The site on this cyclic nucleotide-binding domain-containing protein from Euzebya poses an awkward chemical problem. It is built almost entirely of loops, with prolines and a few aliphatic side chains lying among arginines and exposed backbone. A binder has to cover the nonpolar patches while accommodating the charged and hydrogen-bonding groups right beside them.

Target sequence: MRDAITAPDDLRPSTCLRIGLTLDEALAPPVLPIPLDPSEVDVARRMFTIVSVTDGDRLAVPGPPSPRAFVIVSGRAVASRPGHRDLVISRGTTIGLRCMRQRRIQLRTVHALTDMQLLLIRCSAADQLDAALPRLATALDRCVDGACS

Starting minibinder, 69 residues: SLPREYLKNPEFVAWLQEVFAPFRGAGLSDEELKRRVRRRLEEMRLAEEDIAWIADNAAEFQAELARRQ

Predicted structure:
């Protein structure tokens, strides 16, 4: 389904996914595990980008830590690992961030089950999390991560 | 086996091929391969748990990678 809304409600399915949140709306609970004060939001705005992915897109694969990690803003994904039950993950779960921060290999494949919005953070910004946003960094380390063990 | 299941993922295979490339055809014993793989992964600064897992299975990974060339 297209993300753009260009027609009256009668011509579009009422069950359409929302176009989504702005970056500022996503930089808050329940997407993030804690609220940020205004100065922290200013910093986070420079570290995270909001992105959209389509149902079926691969978000993580087994291997070395990825240069990109995500926090789920909306939608659902499935994380799978050989010999383990699949894990359905949604808003507030990180994908690859713990791997990136802790230098752990990725053990799961993660695929989108729906259209999704994600906060994206690259390894260069993630390396600065402890110094720039220490409270958020600590809280994010406690999140469930779909790609890590 | 668990190593074989991960080798179904082409991105993981490509990464392992890069890790094992310096040791391809070198005639190393299993213990020499394990030590050299460990050192290379340490240079990548991976967590010890992951280093141990790959190094402890190094001979099996190398054998499976060789079948795919």
């Amino acid at each position: 389904m297209r993300d753009a809304i260009t027609a009256p409600d009668d011509l579009r399915p009422s069950t359409c996914l929302r176009i989504g949140l702005t970056l500022d709306e996503a930089l808050a609970p329940p997407v993030l595990p804690i609220p940020l004060d205004p100065s922290e939001v200013d910093v986070a705005r420079r570290m995270f980008t909001i992105v959209s992915v389509t149902d079926g897109d691969r978000l993580a694969v087994p291997g070395p830590p990825s240069p990109r990690a995500f926090v789920i803003v909306s939608g659902r994904a499935v994380a799978s690992r050989p010999g383990h039950r699949d894990l359905v993950i949604s808003r507030g779960t990180t994908i690859g961030l713990r791997c990136m921060r802790q230098r752990r290999i990725q053990l799961r494949t993660v695929h989108a089950l729906t259209d999704m919005q994600l906060l994206l953070i690259r390894c260069s910004a993630a390396d600065q999390l402890d110094a720039a946003l220490p409270r958020l960094a600590t809280a994010l380390d406690r999140c469930v991560d779909g790609a890590c063990s | 086996s668990l190593p074989r299941e991960y080798l179904k993922n082409p991105e993981f295979v490509a990464w392992l091929q890069e890790v094992f490339a310096p040791f391809r055809g070198a005639g190393l014993s299993d213990e020499e391969l394990k030590r050299r793989v460990r050192r290379r992964l340490e240079e990548m600064r991976l967590a010890e748990e992951d280093i141990a897992w790959i190094a402890d299975n190094a001979a099996e990974f190398q054998a499976e990678l060789a079948r795919r060339q």

All structures and binding outcomes here are computational predictions, and none has been measured.

At the start, the binder's first two helices and the loop between them face target P62, P82 and their neighbours. The binder's fourth helix and the loop before it lie along target R103, R104 and I105. Each trial mutates the working design, the best so far, and is compared with it.

## Trial 1: E5A

E5A, in the binder's first helix, is predicted to bind more tightly and becomes the working design. Alanine keeps the contact that glutamate made with target P82, and a methyl group plausibly suits a proline ring better than a carboxylate does. Elsewhere, binder W15 picks up target G63, while binder R45 loses its backbone hydrogen bond to target R103.

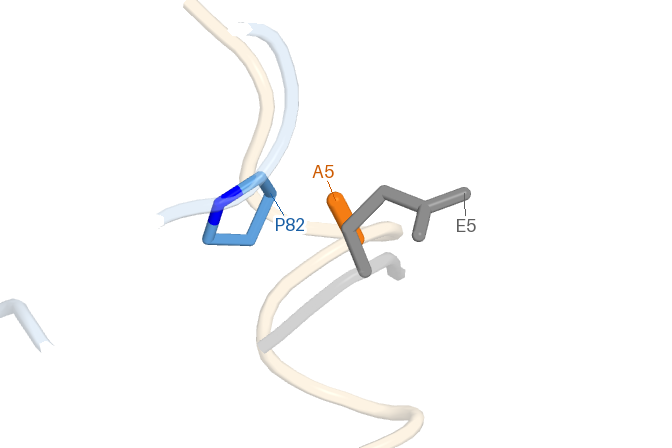
E5A beside target P82, with the old side chain in gray, the new one in orange and target residues in blue. Only one of the repeated predictions is pictured each time, with dashes for its possible hydrogen bonds; some don't hold up in repeat predictions, and the text doesn't count them.

## Trial 2: W15Y

With W15Y, in the second helix, the modelled interaction gets much weaker, so tryptophan stays. The indole spans target G63, P64 and I105. Tyrosine keeps the latter two but loses G63, and binder L46 comes away from target P65. The larger ring probably fills the space between these target loops and supports the packing next door.

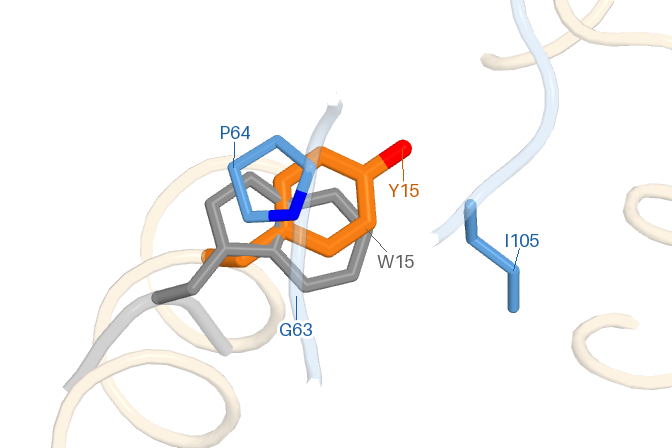
W15Y with target G63, P64 and I105.

## Trial 3: D50L

D50L, in the fourth helix, is predicted to be severely damaging and is discarded. Aspartate rests against target R104 and I105, forming a salt bridge with the arginine and a hydrogen bond to the isoleucine's backbone. Leucine can make neither bond, and the binder can no longer be placed with confidence. The carboxylate looks like an anchor for this edge of the site.

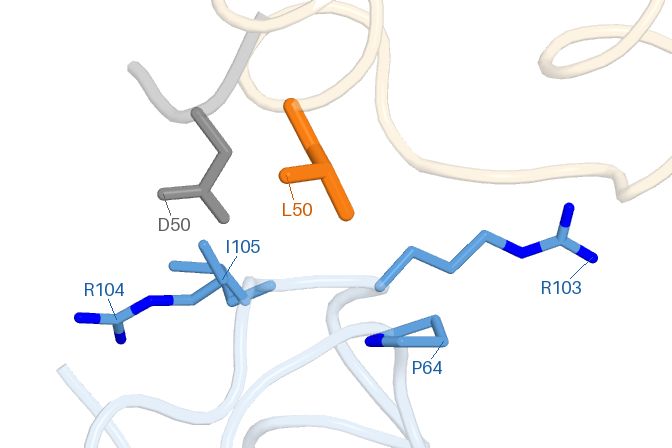
D50L near target R103, R104 and I105.

## Trial 4: N9Y

N9Y, in the loop after the first helix, is superior by the score and is carried forward. Asparagine touches only target P62, whereas tyrosine reaches P82 as well. Aromatic rings sit well against prolines, and bridging these two may account for the gain, even though binder W15 loses its contact with target G63.

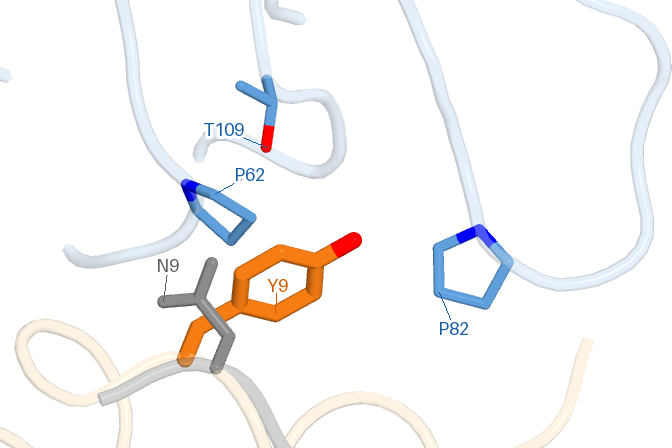
N9Y with target P62, P82 and T109.

## Trial 5: E18Q

E18Q leaves predicted binding about the same and is not adopted. Neither glutamate nor glutamine at this second-helix position makes a lasting contact with the target, so removing the charge has little to act on.

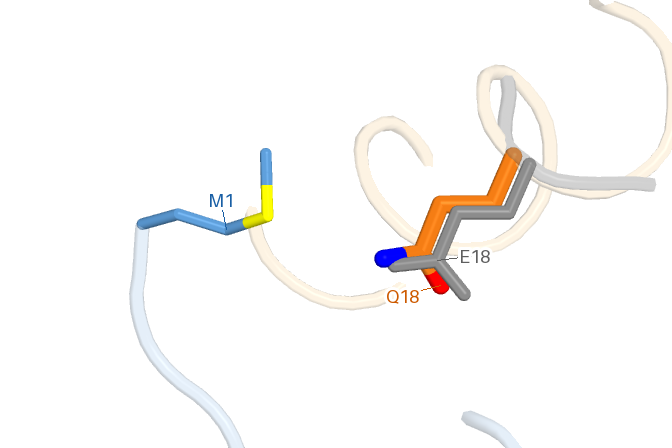
E18Q with target M1.

## Trial 6: E11K+E49A

E11K+E49A is predicted to be tolerated, but offers no advantage and is left out. In the second helix, lysine lies against target V61 as glutamate does. In the fourth, both glutamate and alanine only graze target R104. Binder F12 gains a backbone-to-backbone hydrogen bond with target P62.

Neither glutamate holds a steady salt bridge in this model of the working design, which may be why their charges seem dispensable. Opposing effects could also be cancelling.

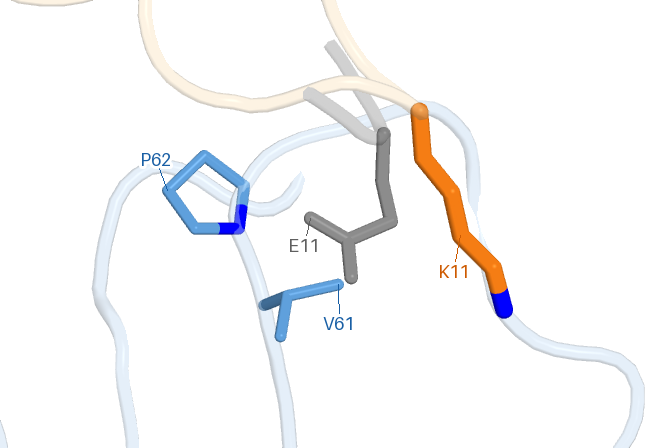
E11K beside target V61 and P62.

## Trial 7: Y9D+R45Q

Y9D+R45Q is expected to hurt badly, and the working design stands. Aspartate at binder position 9 retains target P62 but loses P82, replacing a broad ring with a short, charged group. Position 45, in the loop after the third helix, only brushes target R103 with either side chain. The lost proline contact is the likelier cause, though the mutations are not tested separately.

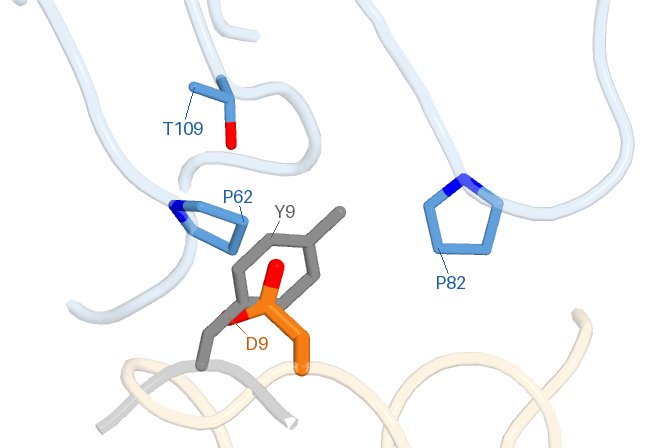
Y9D with target P62, P82 and T109.

## Trial 8: L2G+Y9I

The modelled interaction gets stronger with L2G+Y9I, and both mutations enter the working design. Position 2, near the binder's N terminus, has no persistent target contact before or after. Isoleucine at position 9 touches target P62 and P82 just as tyrosine does, and binder W15 regains target G63.

Bridging the prolines evidently needs no aromatic ring. A compact hydrophobic side chain may fit better, but the credit cannot be divided between the two mutations.

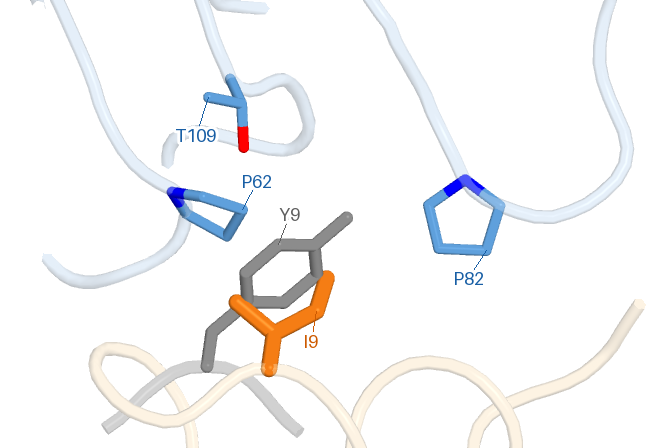
Y9I with target P62, P82 and T109.

## Trial 9: F12Y+E49D

F12Y+E49D is far inferior by the score and is rejected. Tyrosine at position 12, in the second helix, keeps phenylalanine's contact with target P62. Binder E49 forms a salt bridge with target R104 in the current model, and the shorter aspartate hardly reaches that arginine.

The lost bridge may matter, but alanine is tolerated here alongside E11K. The added hydroxyl at position 12 could instead be costly to accommodate. The contacts do not settle it.

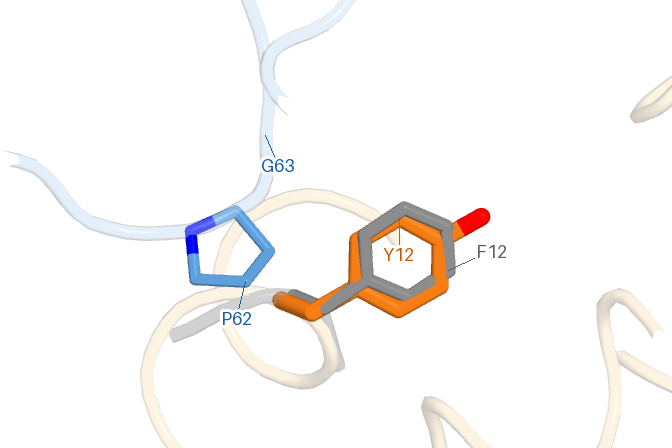
F12Y beside target P62 and G63.

## Trial 10: I9Y+D50L

I9Y+D50L is predicted to bind far more weakly and is dropped. No reliable bound arrangement emerges. Tyrosine has already served well at binder position 9, whereas D50L alone was enough to unsettle the complex in trial 3. Losing the aspartate's bonds to target R104 and the I105 backbone is therefore the probable cause.

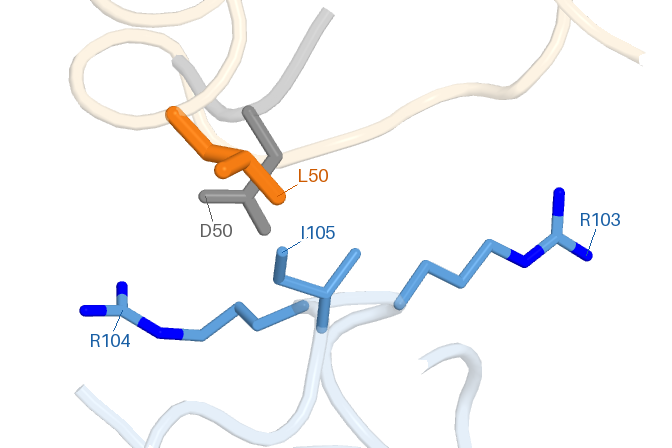
D50L with target R103, R104 and I105.

## Trial 11: Y6F+E11I

Y6F+E11I is expected to do substantial harm, so neither mutation is kept. Binder Y6, in the first helix, nestles against target P62, P82 and L107 and hydrogen-bonds to R81 and the L107 backbone. Phenylalanine preserves the packing but, lacking the hydroxyl, loses those bonds.

Isoleucine at binder position 11 keeps target V61 but gives up the salt bridge that glutamate now makes with R58. Either loss could contribute, although the earlier tolerance of E11K makes me suspect the hydroxyl more.

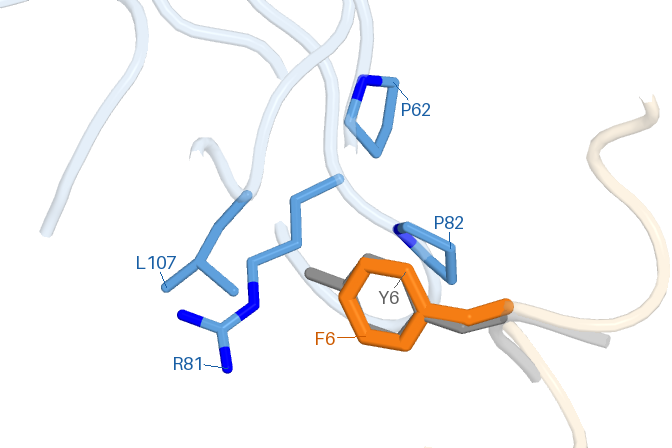
Y6F among target P62, R81, P82 and L107.

## Trial 12: M44D

Predicted binding is essentially unchanged by M44D, at the end of the third helix, and methionine is retained. This binder position hydrogen-bonds to target R103 through its backbone, which aspartate does equally well. The new negative charge finds no salt bridge.

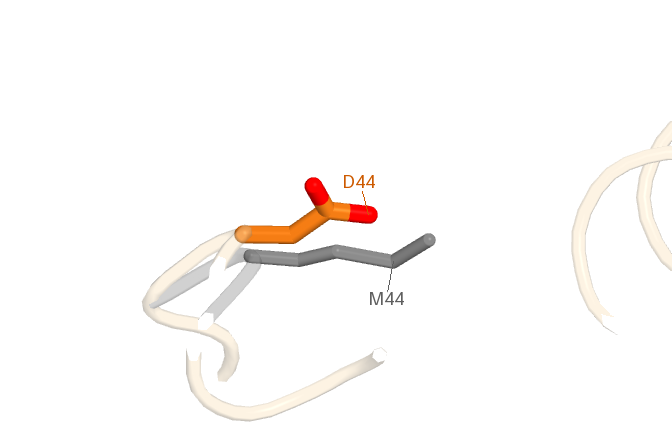
M44D, with no target residue close enough to be drawn.

## Trial 13: Y6R+R45I

Y6R+R45I is predicted to be highly damaging and is set aside. The model no longer settles on a dependable complex. Binder R45 has only a glancing contact with target R103 to lose, whereas replacing Y6 removes a well-packed ring and brings a positive charge near target R81. That points toward position 6, without excluding an effect of isoleucine on the binder's loop.

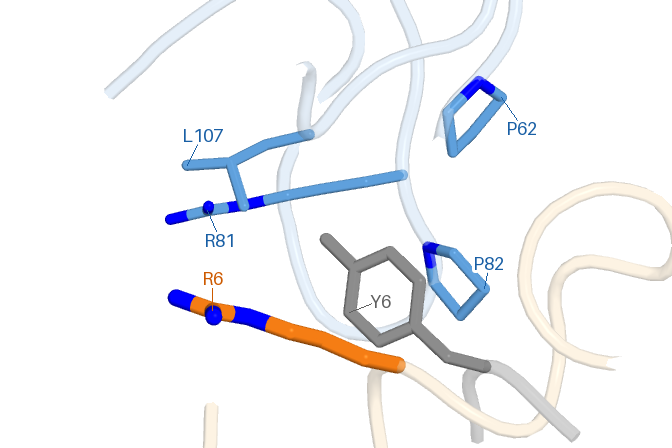
Y6R with target P62, R81, P82 and L107.

## Trial 14: M44R

M44R comes out about level by the score, leaving the working design as it is. The backbone hydrogen bond to target R103 survives again. With nonpolar, acidic and basic residues all faring alike, this position appears to contribute through its main chain.

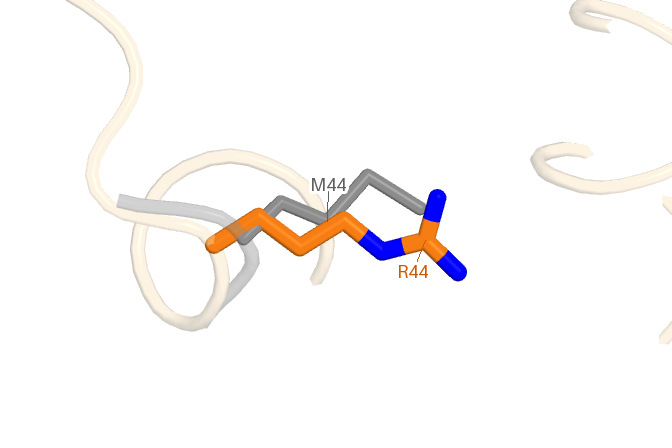
M44R, with no target residue near enough to appear.

## Trial 15: L46E

L46E, in the loop before the fourth helix, makes the modelled interaction much weaker and is not taken forward. Leucine sits against target P65 and I105, while glutamate merely skims R103 and I105. Binder W15 also loses target G63, and binder D50 no longer nestles against target R104. Despite the nearby arginines, this spot seems to need a nonpolar group that helps seat its neighbours.

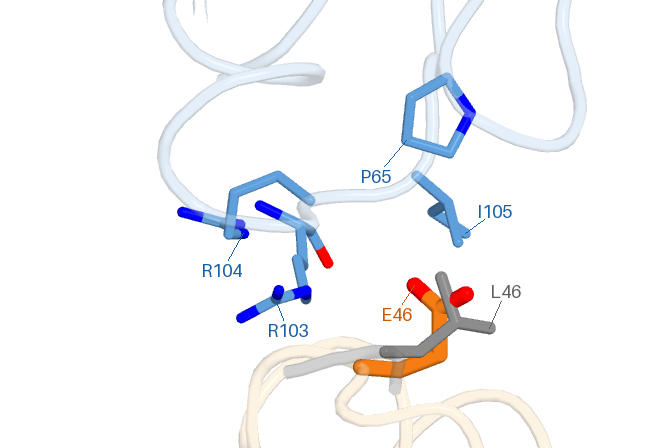
L46E with target P65, R103, R104 and I105.

## Trial 16: E11G

E11G is predicted to bind more weakly, so glutamate remains. Glycine loses both the salt bridge to target R58 and the contact with V61, leaving only a faint touch on P62. Since lysine is tolerated in trial 6, the missing side-chain packing may matter more than the charge. Glycine could also loosen the binder's second helix.

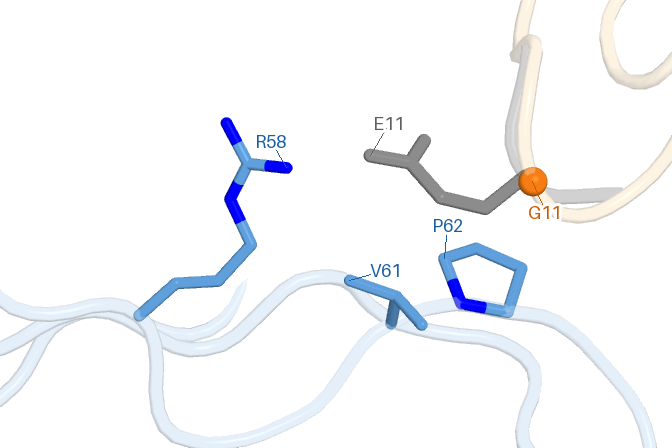
E11G with target R58, V61 and P62.

## Trial 17: L46V

L46V is markedly inferior by the score, and leucine stays. Valine loses target P65 and makes only marginal contact with R103 and I105, much as glutamate does. Being hydrophobic is apparently not enough: the shorter, beta-branched side chain seems to lack the reach and shape to span P65 and I105.

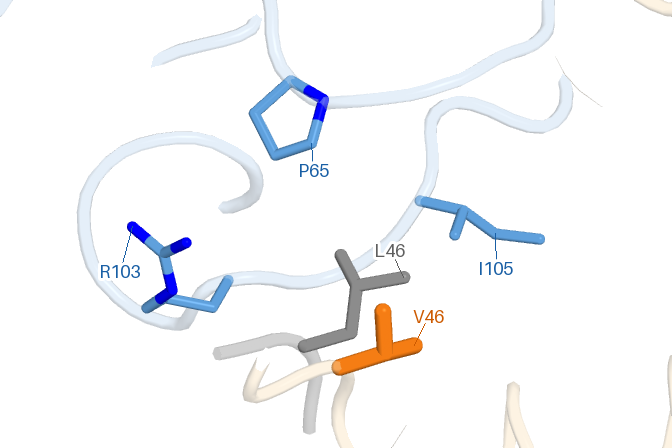
L46V with target P65, R103 and I105.

## Trial 18: Y6E

Y6E is expected to hurt considerably and is not kept. Glutamate forms a salt bridge with target R81, but gives up the packing against P62, P82 and L107 and the hydrogen bond to the L107 backbone. Binder A5 also loses target P82, while binder R45 recovers its backbone bond to target R103. Pairing with the arginine seems a poor exchange for tyrosine's combination of ring and hydroxyl.

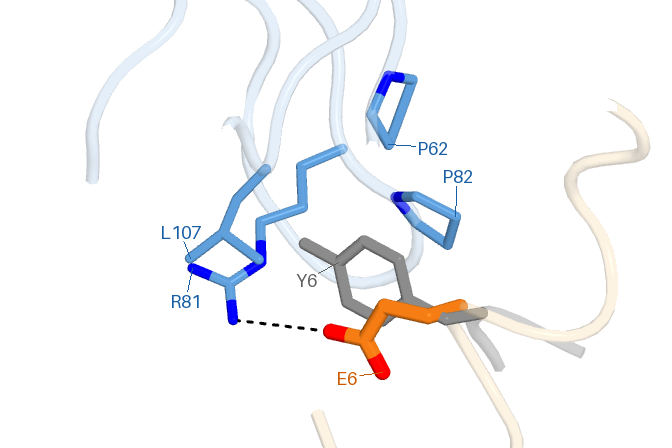
Y6E with target P62, R81, P82 and L107.

## What this target wants

The best design overall comes from trial 8 and carries L2G+E5A+N9I relative to the start. It is predicted to bind far more tightly than the starting minibinder, and its interface is modelled with confidence.

Final sequence: SGPRAYLKIPEFVAWLQEVFAPFRGAGLSDEELKRRVRRRLEEMRLAEEDIAWIADNAAEFQAELARRQ

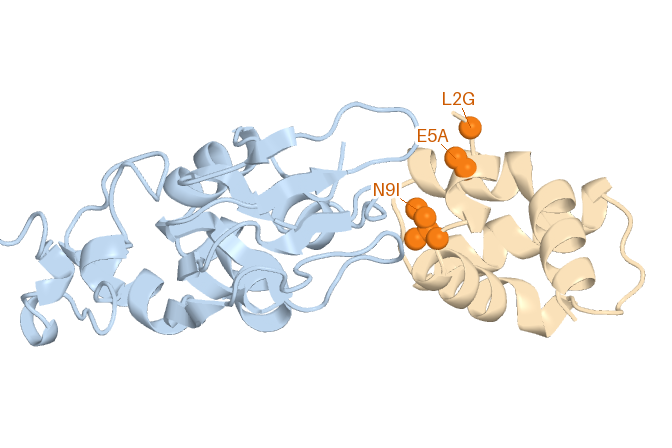
The final complex, with the target in pale blue, the binder in pale orange and side chains that differ from the start as orange spheres.

The predictions favor nonpolar cover for target P62 and P82: alanine at binder position 5, isoleucine or tyrosine bridging the prolines at 9, and phenylalanine retained at 12. Position 6 is best left as tyrosine, which offers both packing and hydrogen bonds to target R81 and the L107 backbone.

Across target G63, P64, P65 and I105, they favor the full bulk of binder W15 and the reach of binder L46. Binder D50 appears to be the key charged anchor, engaging target R104 and the I105 backbone. Binder A47 and W53 also contact this stretch but remain untested.

Position 11 seems to want a side chain that reaches target V61, with its charge less important. The substitutions tried at binder positions 18 and 44 make little predicted difference. The changes to avoid are shrinking W15 or L46, putting charge at 6 or 46 (and probably 9), and trading the carboxylate at 50 for a hydrophobic group.